Substitutions in a nanobody designed against an archaeal DUF4258 domain-containing protein

Target sequence: MIYLYIPRYLFGQGRKILLSSHALQRADQRRISIELVRNALLCGKCEKTGKNSLRFCKRFRKGIVVCVAVQKNEVILVKTVEWKKS

Starting nanobody, numbered sequentially along the chain: QVQLQESGGGLVQPGGSLRLSCTASESIDGLVAVGWYRQISGKERELVARILIEPDEPDYSDSVKGRFTITRDNTKNTVYLQMNSLKRGDTAVYYCNALVDKDDDLEDIWGQGTQVTVSS

A model of the two together, with the target as the first chain:
């Protein structure tokens, strides 16, 4: 299993964002480039959607990229990447 | 079911050294991070040191940087914590932890803990 590692400061602490090969494969299937995914995770708006759930959103020319993630022990694991549905 | 076994705790004088070991009962599929937390009496469990499996990078709390070193031996499913220049404030129960990606969710595996006491 291969992870891309993205450090980001969130909620007053340094966090480690992991982007799995599964999440990358899903992004590729949905025509979302790794560059857009990485930018959404680094620079996108982060909001809590549950106790251990996070969402990252970033608008690009082609649409809004949404990354859904879970967090535990200052580690964030990206579960899925998709274009926002309207 | 994977189990974590700690060893190496004990009593040591200030300025002394200890080496903790943590061995997994088998190879862990989906391992994300492995390392050590500690619980100082009267406080919540806190991160000491861990290795993120990819990019295989150590992550230390500020209180132990420069004094503690975490290393991993993949051939033995073992992680080590070398603790140098120990202080009375390092007295705690030290727990091994593995953070695991299981079906796109994060789960903990904890050891039983080993006592480290720094006292003259």

All structures and binding effects here are model predictions, and experiments might show something different.

Mutant 1. L99→F, in CDR3 of the nanobody, was predicted to destabilize the complex severely. The leucine had packed against target K72 and V75, which flank a short loop between strands. With phenylalanine, no reliable binding pose was found. The rigid ring may have been too bulky for this site, so the starting design remained the parent sequence.

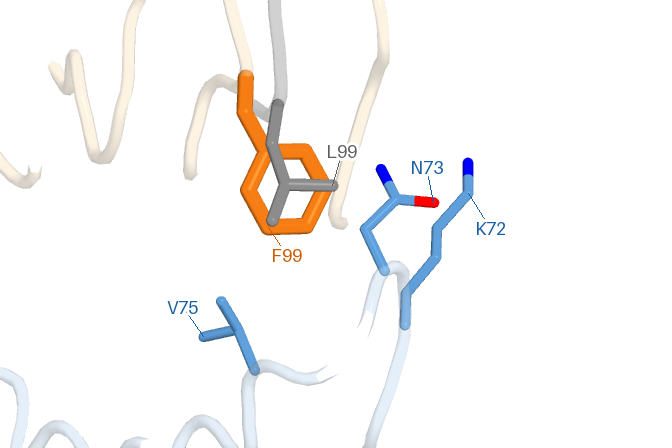
L99→F beside target K72, N73 and V75, with the old side chain in gray, the new one in orange and target residues in blue. In every panel, a dashed line is a polar contact in that particular model; the text counts only contacts that most of the models share.

Mutant 2. Computed binding went up with E54→K + P55→V in CDR2. E54 had packed against target I2 and hydrogen-bonded to the backbone of target Y3, whereas K54 packed against Y3. P55 had contacted target Y5, and valine extended this to target Y3 and L18, a hydrophobic patch plausibly suited to its branched side chain. In CDR3, the K102 backbone gained a hydrogen bond to target K79 and D105 gained one to target N52, while D104 stopped packing against K79. Neither substitution could be credited alone, and the pair entered the parent sequence.

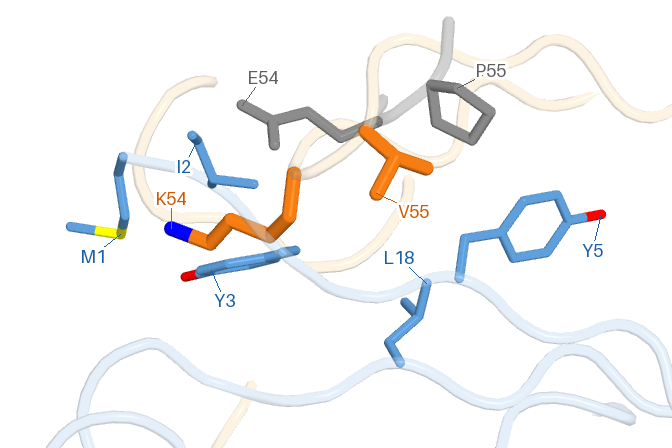
E54→K + P55→V with target M1, I2, Y3, Y5 and L18.

Mutant 3. D59→I, in CDR2, was predicted to weaken binding greatly. The aspartate had formed a salt bridge with target K16, which a hydrocarbon side chain cannot maintain, and the mutant could not be placed on the target with confidence. The charge pair may have helped hold CDR2 in position. D59 was retained.

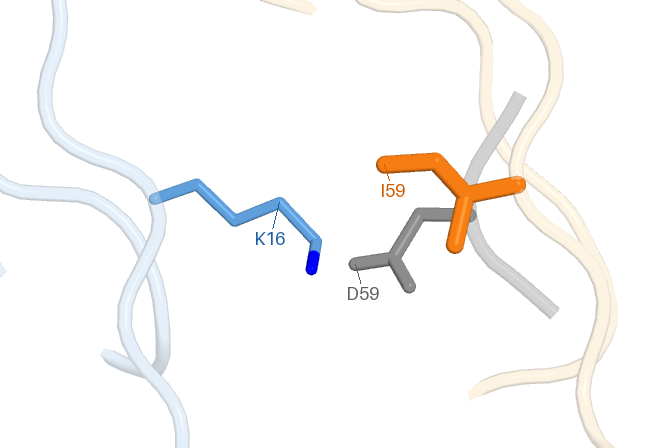
D59→I next to target K16.

Mutant 4. N97→H, in CDR3, left computed binding essentially unchanged. Asparagine and histidine each only grazed target N73, suggesting that this position contributed little. The backbone of nanobody L106 gained a hydrogen bond to target K72 without evident benefit, and the substitution was not carried forward.

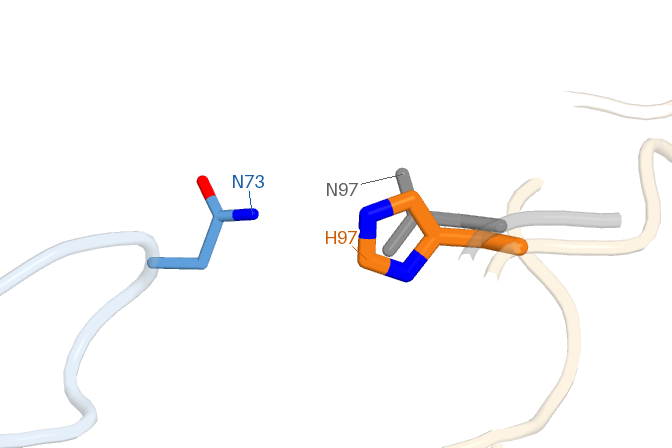
N97→H next to target N73.

Mutant 5. With D59→M, computed binding went down sharply. The salt bridge to target K16 was again removed, and no dependable pose emerged. Methionine is unbranched and more flexible than isoleucine, so the similar result pointed to the missing carboxylate more than to side-chain shape. The parent sequence was kept.

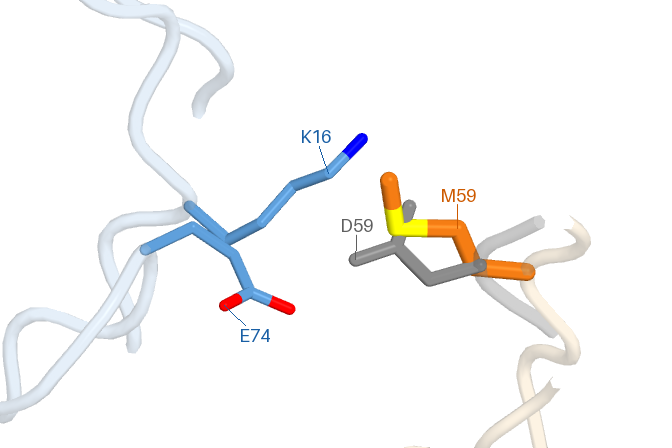
D59→M with target K16 and E74.

Mutant 6. K54→R + L99→A, spanning CDR2 and CDR3, was predicted to destabilize the complex greatly. K54 had packed against target Y3 and L99 against target K72 and V75, but the mutant's position was too uncertain to assign contacts. Arginine preserves the positive charge while alanine removes most of the leucine side chain, making the latter the likelier cause, although the effects were not separated. Both were discarded.

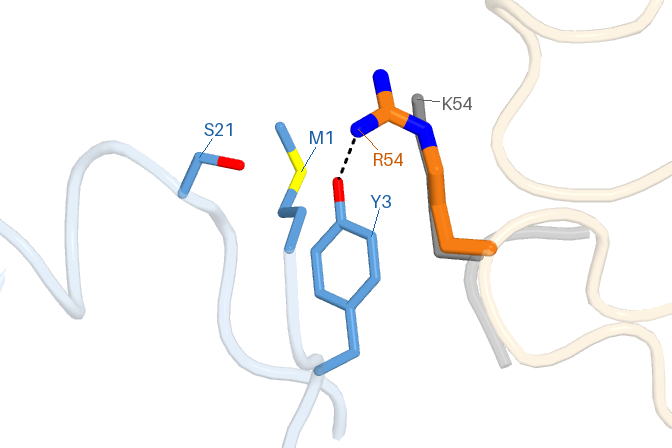
The K54→R substitution with target M1, Y3 and S21.

Mutant 7. Predicted binding was weakened by D108→Y in CDR3. Like the aspartate, tyrosine packed against target K72 and hydrogen-bonded to target N73, but it could not form the salt bridge with K72. CDR2 contacts also changed: R50 exchanged its hydrogen bond to the target N73 backbone for a salt bridge with target E74, D59 came near the like charge of E74, and L52 lost its packing against target Y5 and K16. The charge at position 108 may therefore have helped align the wider interface. D108 was retained.

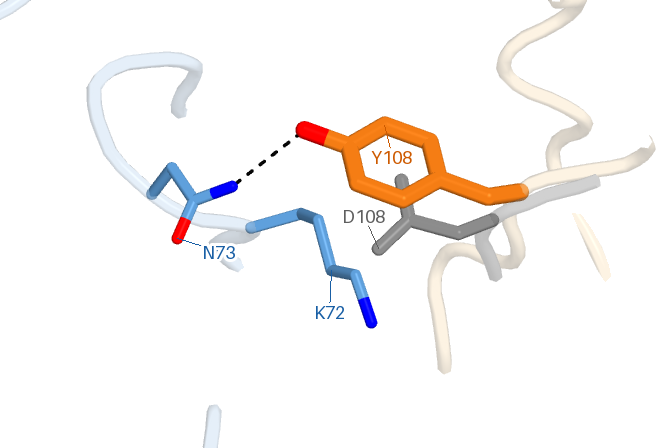
D108→Y with target K72 and N73.

Mutant 8. L99→S brought a large fall in computed binding. Serine is short and polar, poorly suited to replace leucine against target V75 and the aliphatic part of target K72, and no credible pose was obtained. Together with the phenylalanine result, this suggested a need for a hydrophobic side chain of closely matched size. The parent sequence was unchanged.

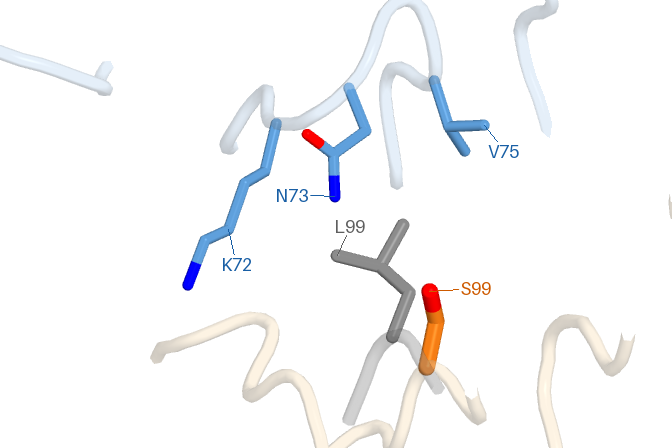
L99→S with target K72, N73 and V75.

Mutant 9. The combination V32→I + D59→W was predicted to weaken binding greatly. V32, in CDR1, had made only marginal contact with target L18, V75 and L77, and whether isoleucine reached further could not be judged because the pose was unreliable. Tryptophan removed the salt bridge to target K16, which by analogy with mutants 3 and 5 could have accounted for the result. The effect of V32→I remained unresolved, and neither was kept.

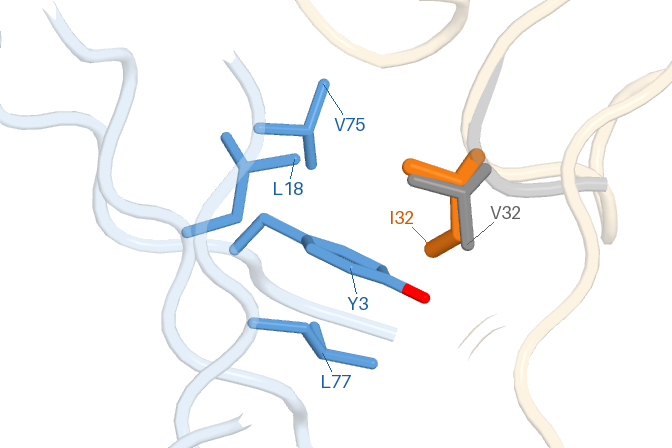
The V32→I substitution with target Y3, L18, V75 and L77.

Mutant 10. Computed binding went down steeply for L99→P + L106→R, both in CDR3. L99 had packed against target K72 and V75, and L106 against target V70, Q71, K72 and L77. No convincing pose remained. Proline may have distorted the backbone, and arginine would bring positive charge to a largely nonpolar patch beside a target lysine. Either could have been responsible, and both leucines were retained.

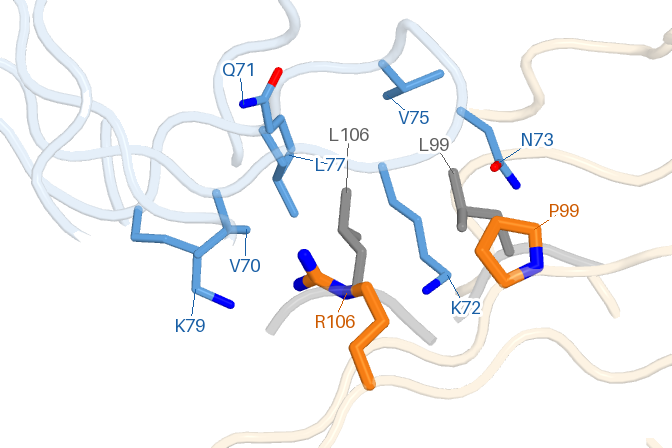
L99→P + L106→R, laid onto the earlier design's pose, with target V70, Q71, K72, N73, V75, L77 and K79.

Mutant 11. K102→R, in CDR3, had no appreciable effect on predicted binding. Both residues hydrogen-bonded to target K79 through their own backbone, an interaction presumably indifferent to an exchange between long, basic side chains. The parent sequence kept its lysine.

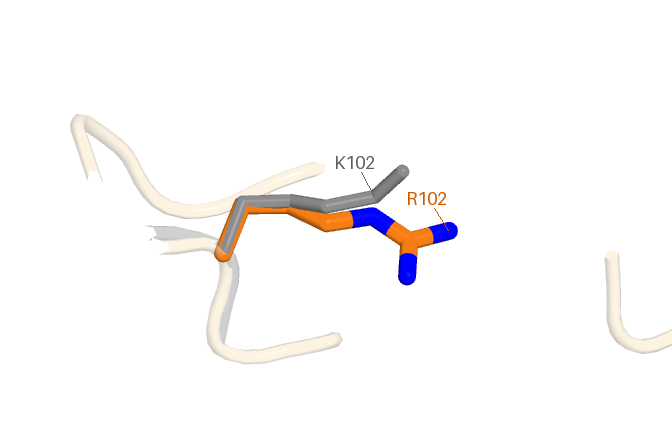
K102→R, with no target residue close enough to be drawn.

Mutant 12. K54→D + E57→D, in CDR2, was predicted to destabilize the complex. Position 54 gave up its packing against target Y3 for a faint contact with target M1, and position 57, which had brushed target Y5, had no consistent partner. Nanobody V55 also lost contact with target L18, and the K102 backbone lost its hydrogen bond to target K79. Short, charged aspartates probably covered the target tyrosines poorly, though their individual effects were unknown. The pair was dropped.

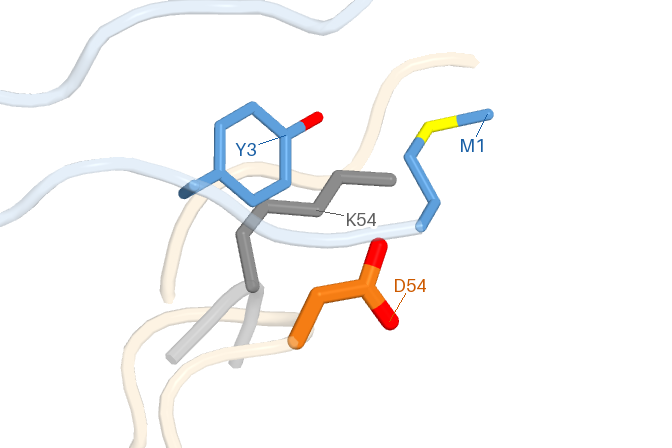
The K54→D substitution with target M1 and Y3.

Mutant 13. A large loss of predicted binding followed L52→W in CDR2. The leucine had packed against target Y5 and K16, whereas the tryptophan mutant had no well-defined pose. The indole may have been too large to fit between the nanobody and these target strands. L52 was retained.

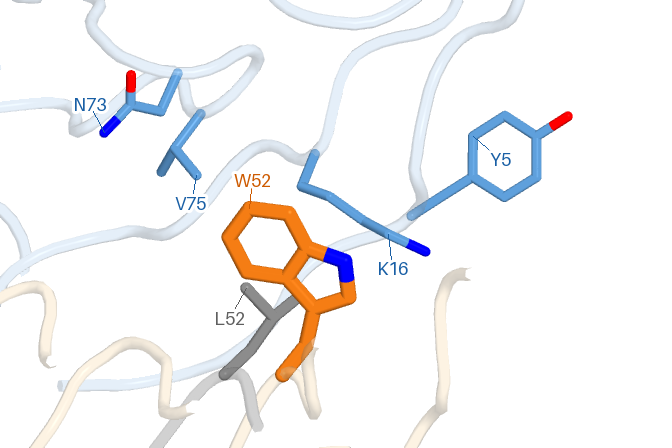
L52→W with target Y5, K16, N73 and V75.

Mutant 14. D104→P, in CDR3, was predicted to strengthen binding. The aspartate had only grazed target V70, and proline was similarly peripheral to target V70 and K79. Its neighbours changed more: D103 gained a salt bridge with target K79, while the hydrogen bonds from the K102 backbone to K79 and from D105 to target N52 disappeared. Proline restricts the backbone and may have favored a loop shape that presented D103 to the lysine. The substitution joined the parent sequence.

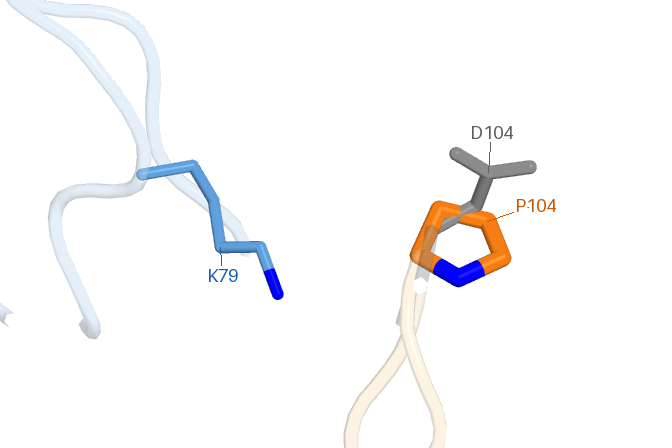
D104→P next to target K79.

Mutant 15. L99→K was predicted to destabilize the complex severely. No trustworthy pose replaced the one in which leucine packed against target K72 and V75. Despite its long aliphatic segment, lysine would place a positive charge near target K72 and a nonpolar valine, probably an unfavorable setting. The parent sequence was kept.

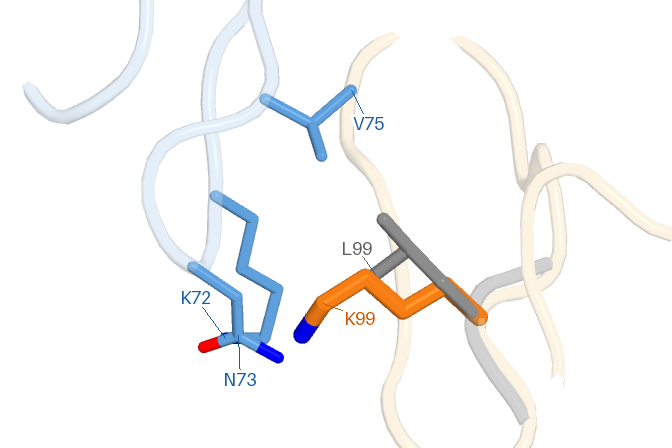
L99→K, laid onto the earlier design's pose, with target K72, N73 and V75.

Mutant 16. For D59→R + L99→I, computed binding went down sharply. Isoleucine preserved the packing against target K72 and V75, but R59 formed a salt bridge with target E74 in place of the aspartate's bridge to target K16. Nanobody R50 also turned to E74, packing and pairing with it while losing its hydrogen bond to the target N73 backbone, and V55 left target L18. The charge reversal seemed the likelier cause, although a cost from isoleucine could not be excluded. Neither was carried forward.

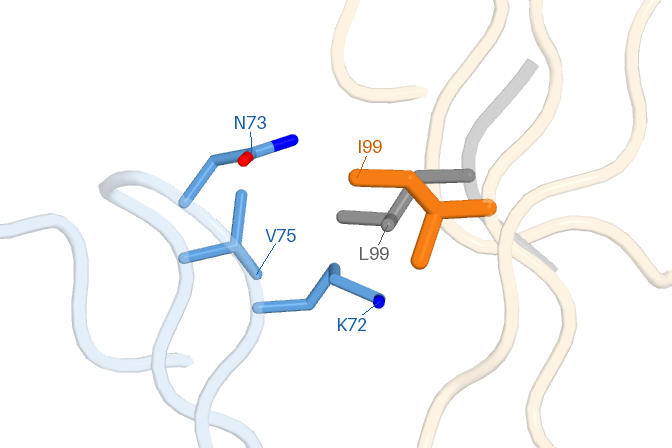
The L99→I substitution with target K72, N73 and V75.

Mutant 17. E57→I, in CDR2, was predicted to stabilize the complex. In the current parent sequence, glutamate packed against target Y5, and isoleucine did the same, so the contacts alone did not explain the gain. A nonpolar side chain may have suited the aromatic ring better by avoiding partial burial of a charge. This mutant became the parent sequence.

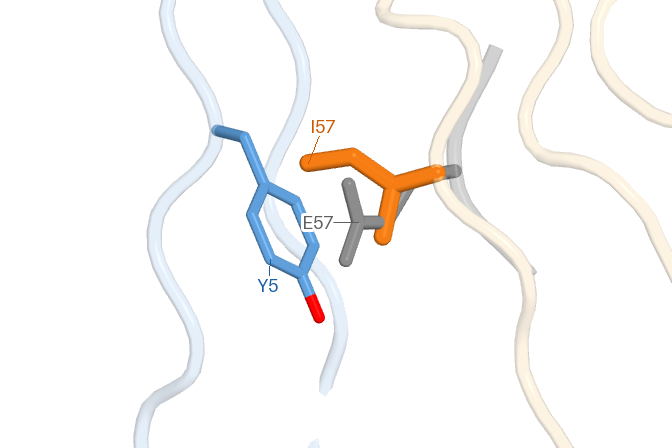
E57→I next to target Y5.

Mutant 18. R50→N + D101→E was predicted to weaken binding greatly. In CDR2, R50 had hydrogen-bonded to the target N73 backbone, whereas the shorter asparagine bonded to target E74. In CDR3, E101 preserved the aspartate's packing against target L77 and salt bridge with target K79. Framework Y37 gained a hydrogen bond to target E74, and nanobody L52 and D59 gained packing against target L18 and K16, respectively. These additions evidently did not compensate. Losing the arginine was the more plausible cause, but it was not tested alone. Both substitutions were discarded.

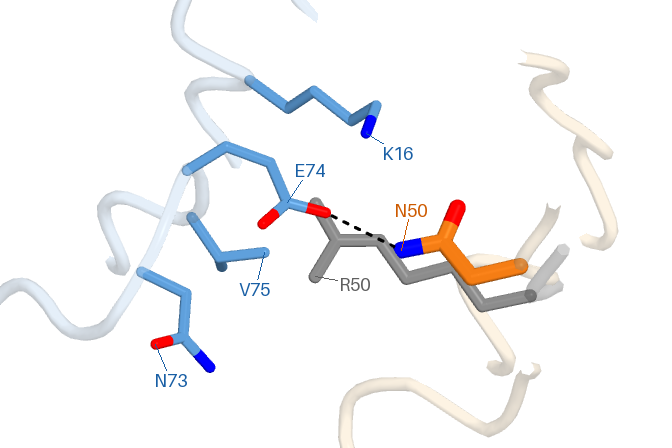
The R50→N substitution with target K16, N73, E74 and V75.

Mutant 17 was the best design overall, carrying E54→K + P55→V + E57→I + D104→P. Its interface was modelled with confidence, and its predicted binding was much stronger than that of the starting nanobody.

Final sequence: QVQLQESGGGLVQPGGSLRLSCTASESIDGLVAVGWYRQISGKERELVARILIKVDIPDYSDSVKGRFTITRDNTKNTVYLQMNSLKRGDTAVYYCNALVDKDPDLEDIWGQGTQVTVSS

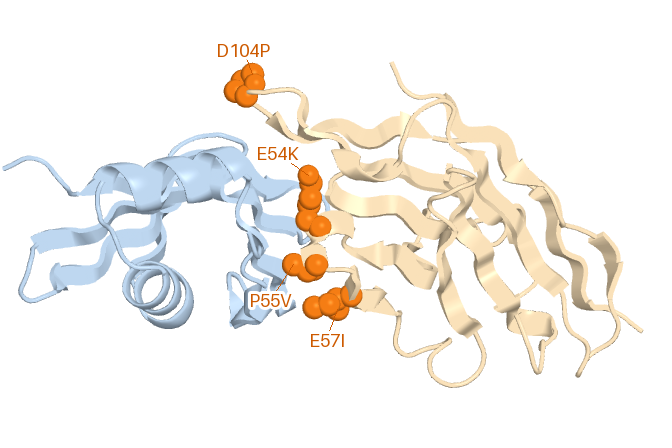
The whole final complex, with the target in pale blue, the nanobody in pale orange and side chains that differ from the start as orange spheres.

Overall, the predictions favored moderately sized aliphatic side chains on the target's hydrophobic patches. In CDR2, L52, V55 and I57 together covered target Y3, Y5, K16 and L18. In CDR3, L99 and L106 covered the strands bearing target V70, Q71, K72, V75 and L77. Around this packing, the predictions favored acidic residues facing the target's lysines: D59 at K16, D108 at K72, and D101 and D103 at K79. They also favored keeping R50 within reach of the target N73 backbone, and proline at position 104, probably for loop shape. Positions 97 and 102 tolerated the substitutions tried but gained nothing.

The predictions argued against large aromatic residues at positions 52 and 99, a small polar or basic residue at 99, and removal of the negative charge at 59 or 108. Every mutant containing a substitution at 59 or 99 showed a large loss of computed binding. New contacts with target E74 were no sign of progress, since they appeared only in mutants that lost the bond from nanobody position 50 to the target N73 backbone and were predicted to bind more weakly.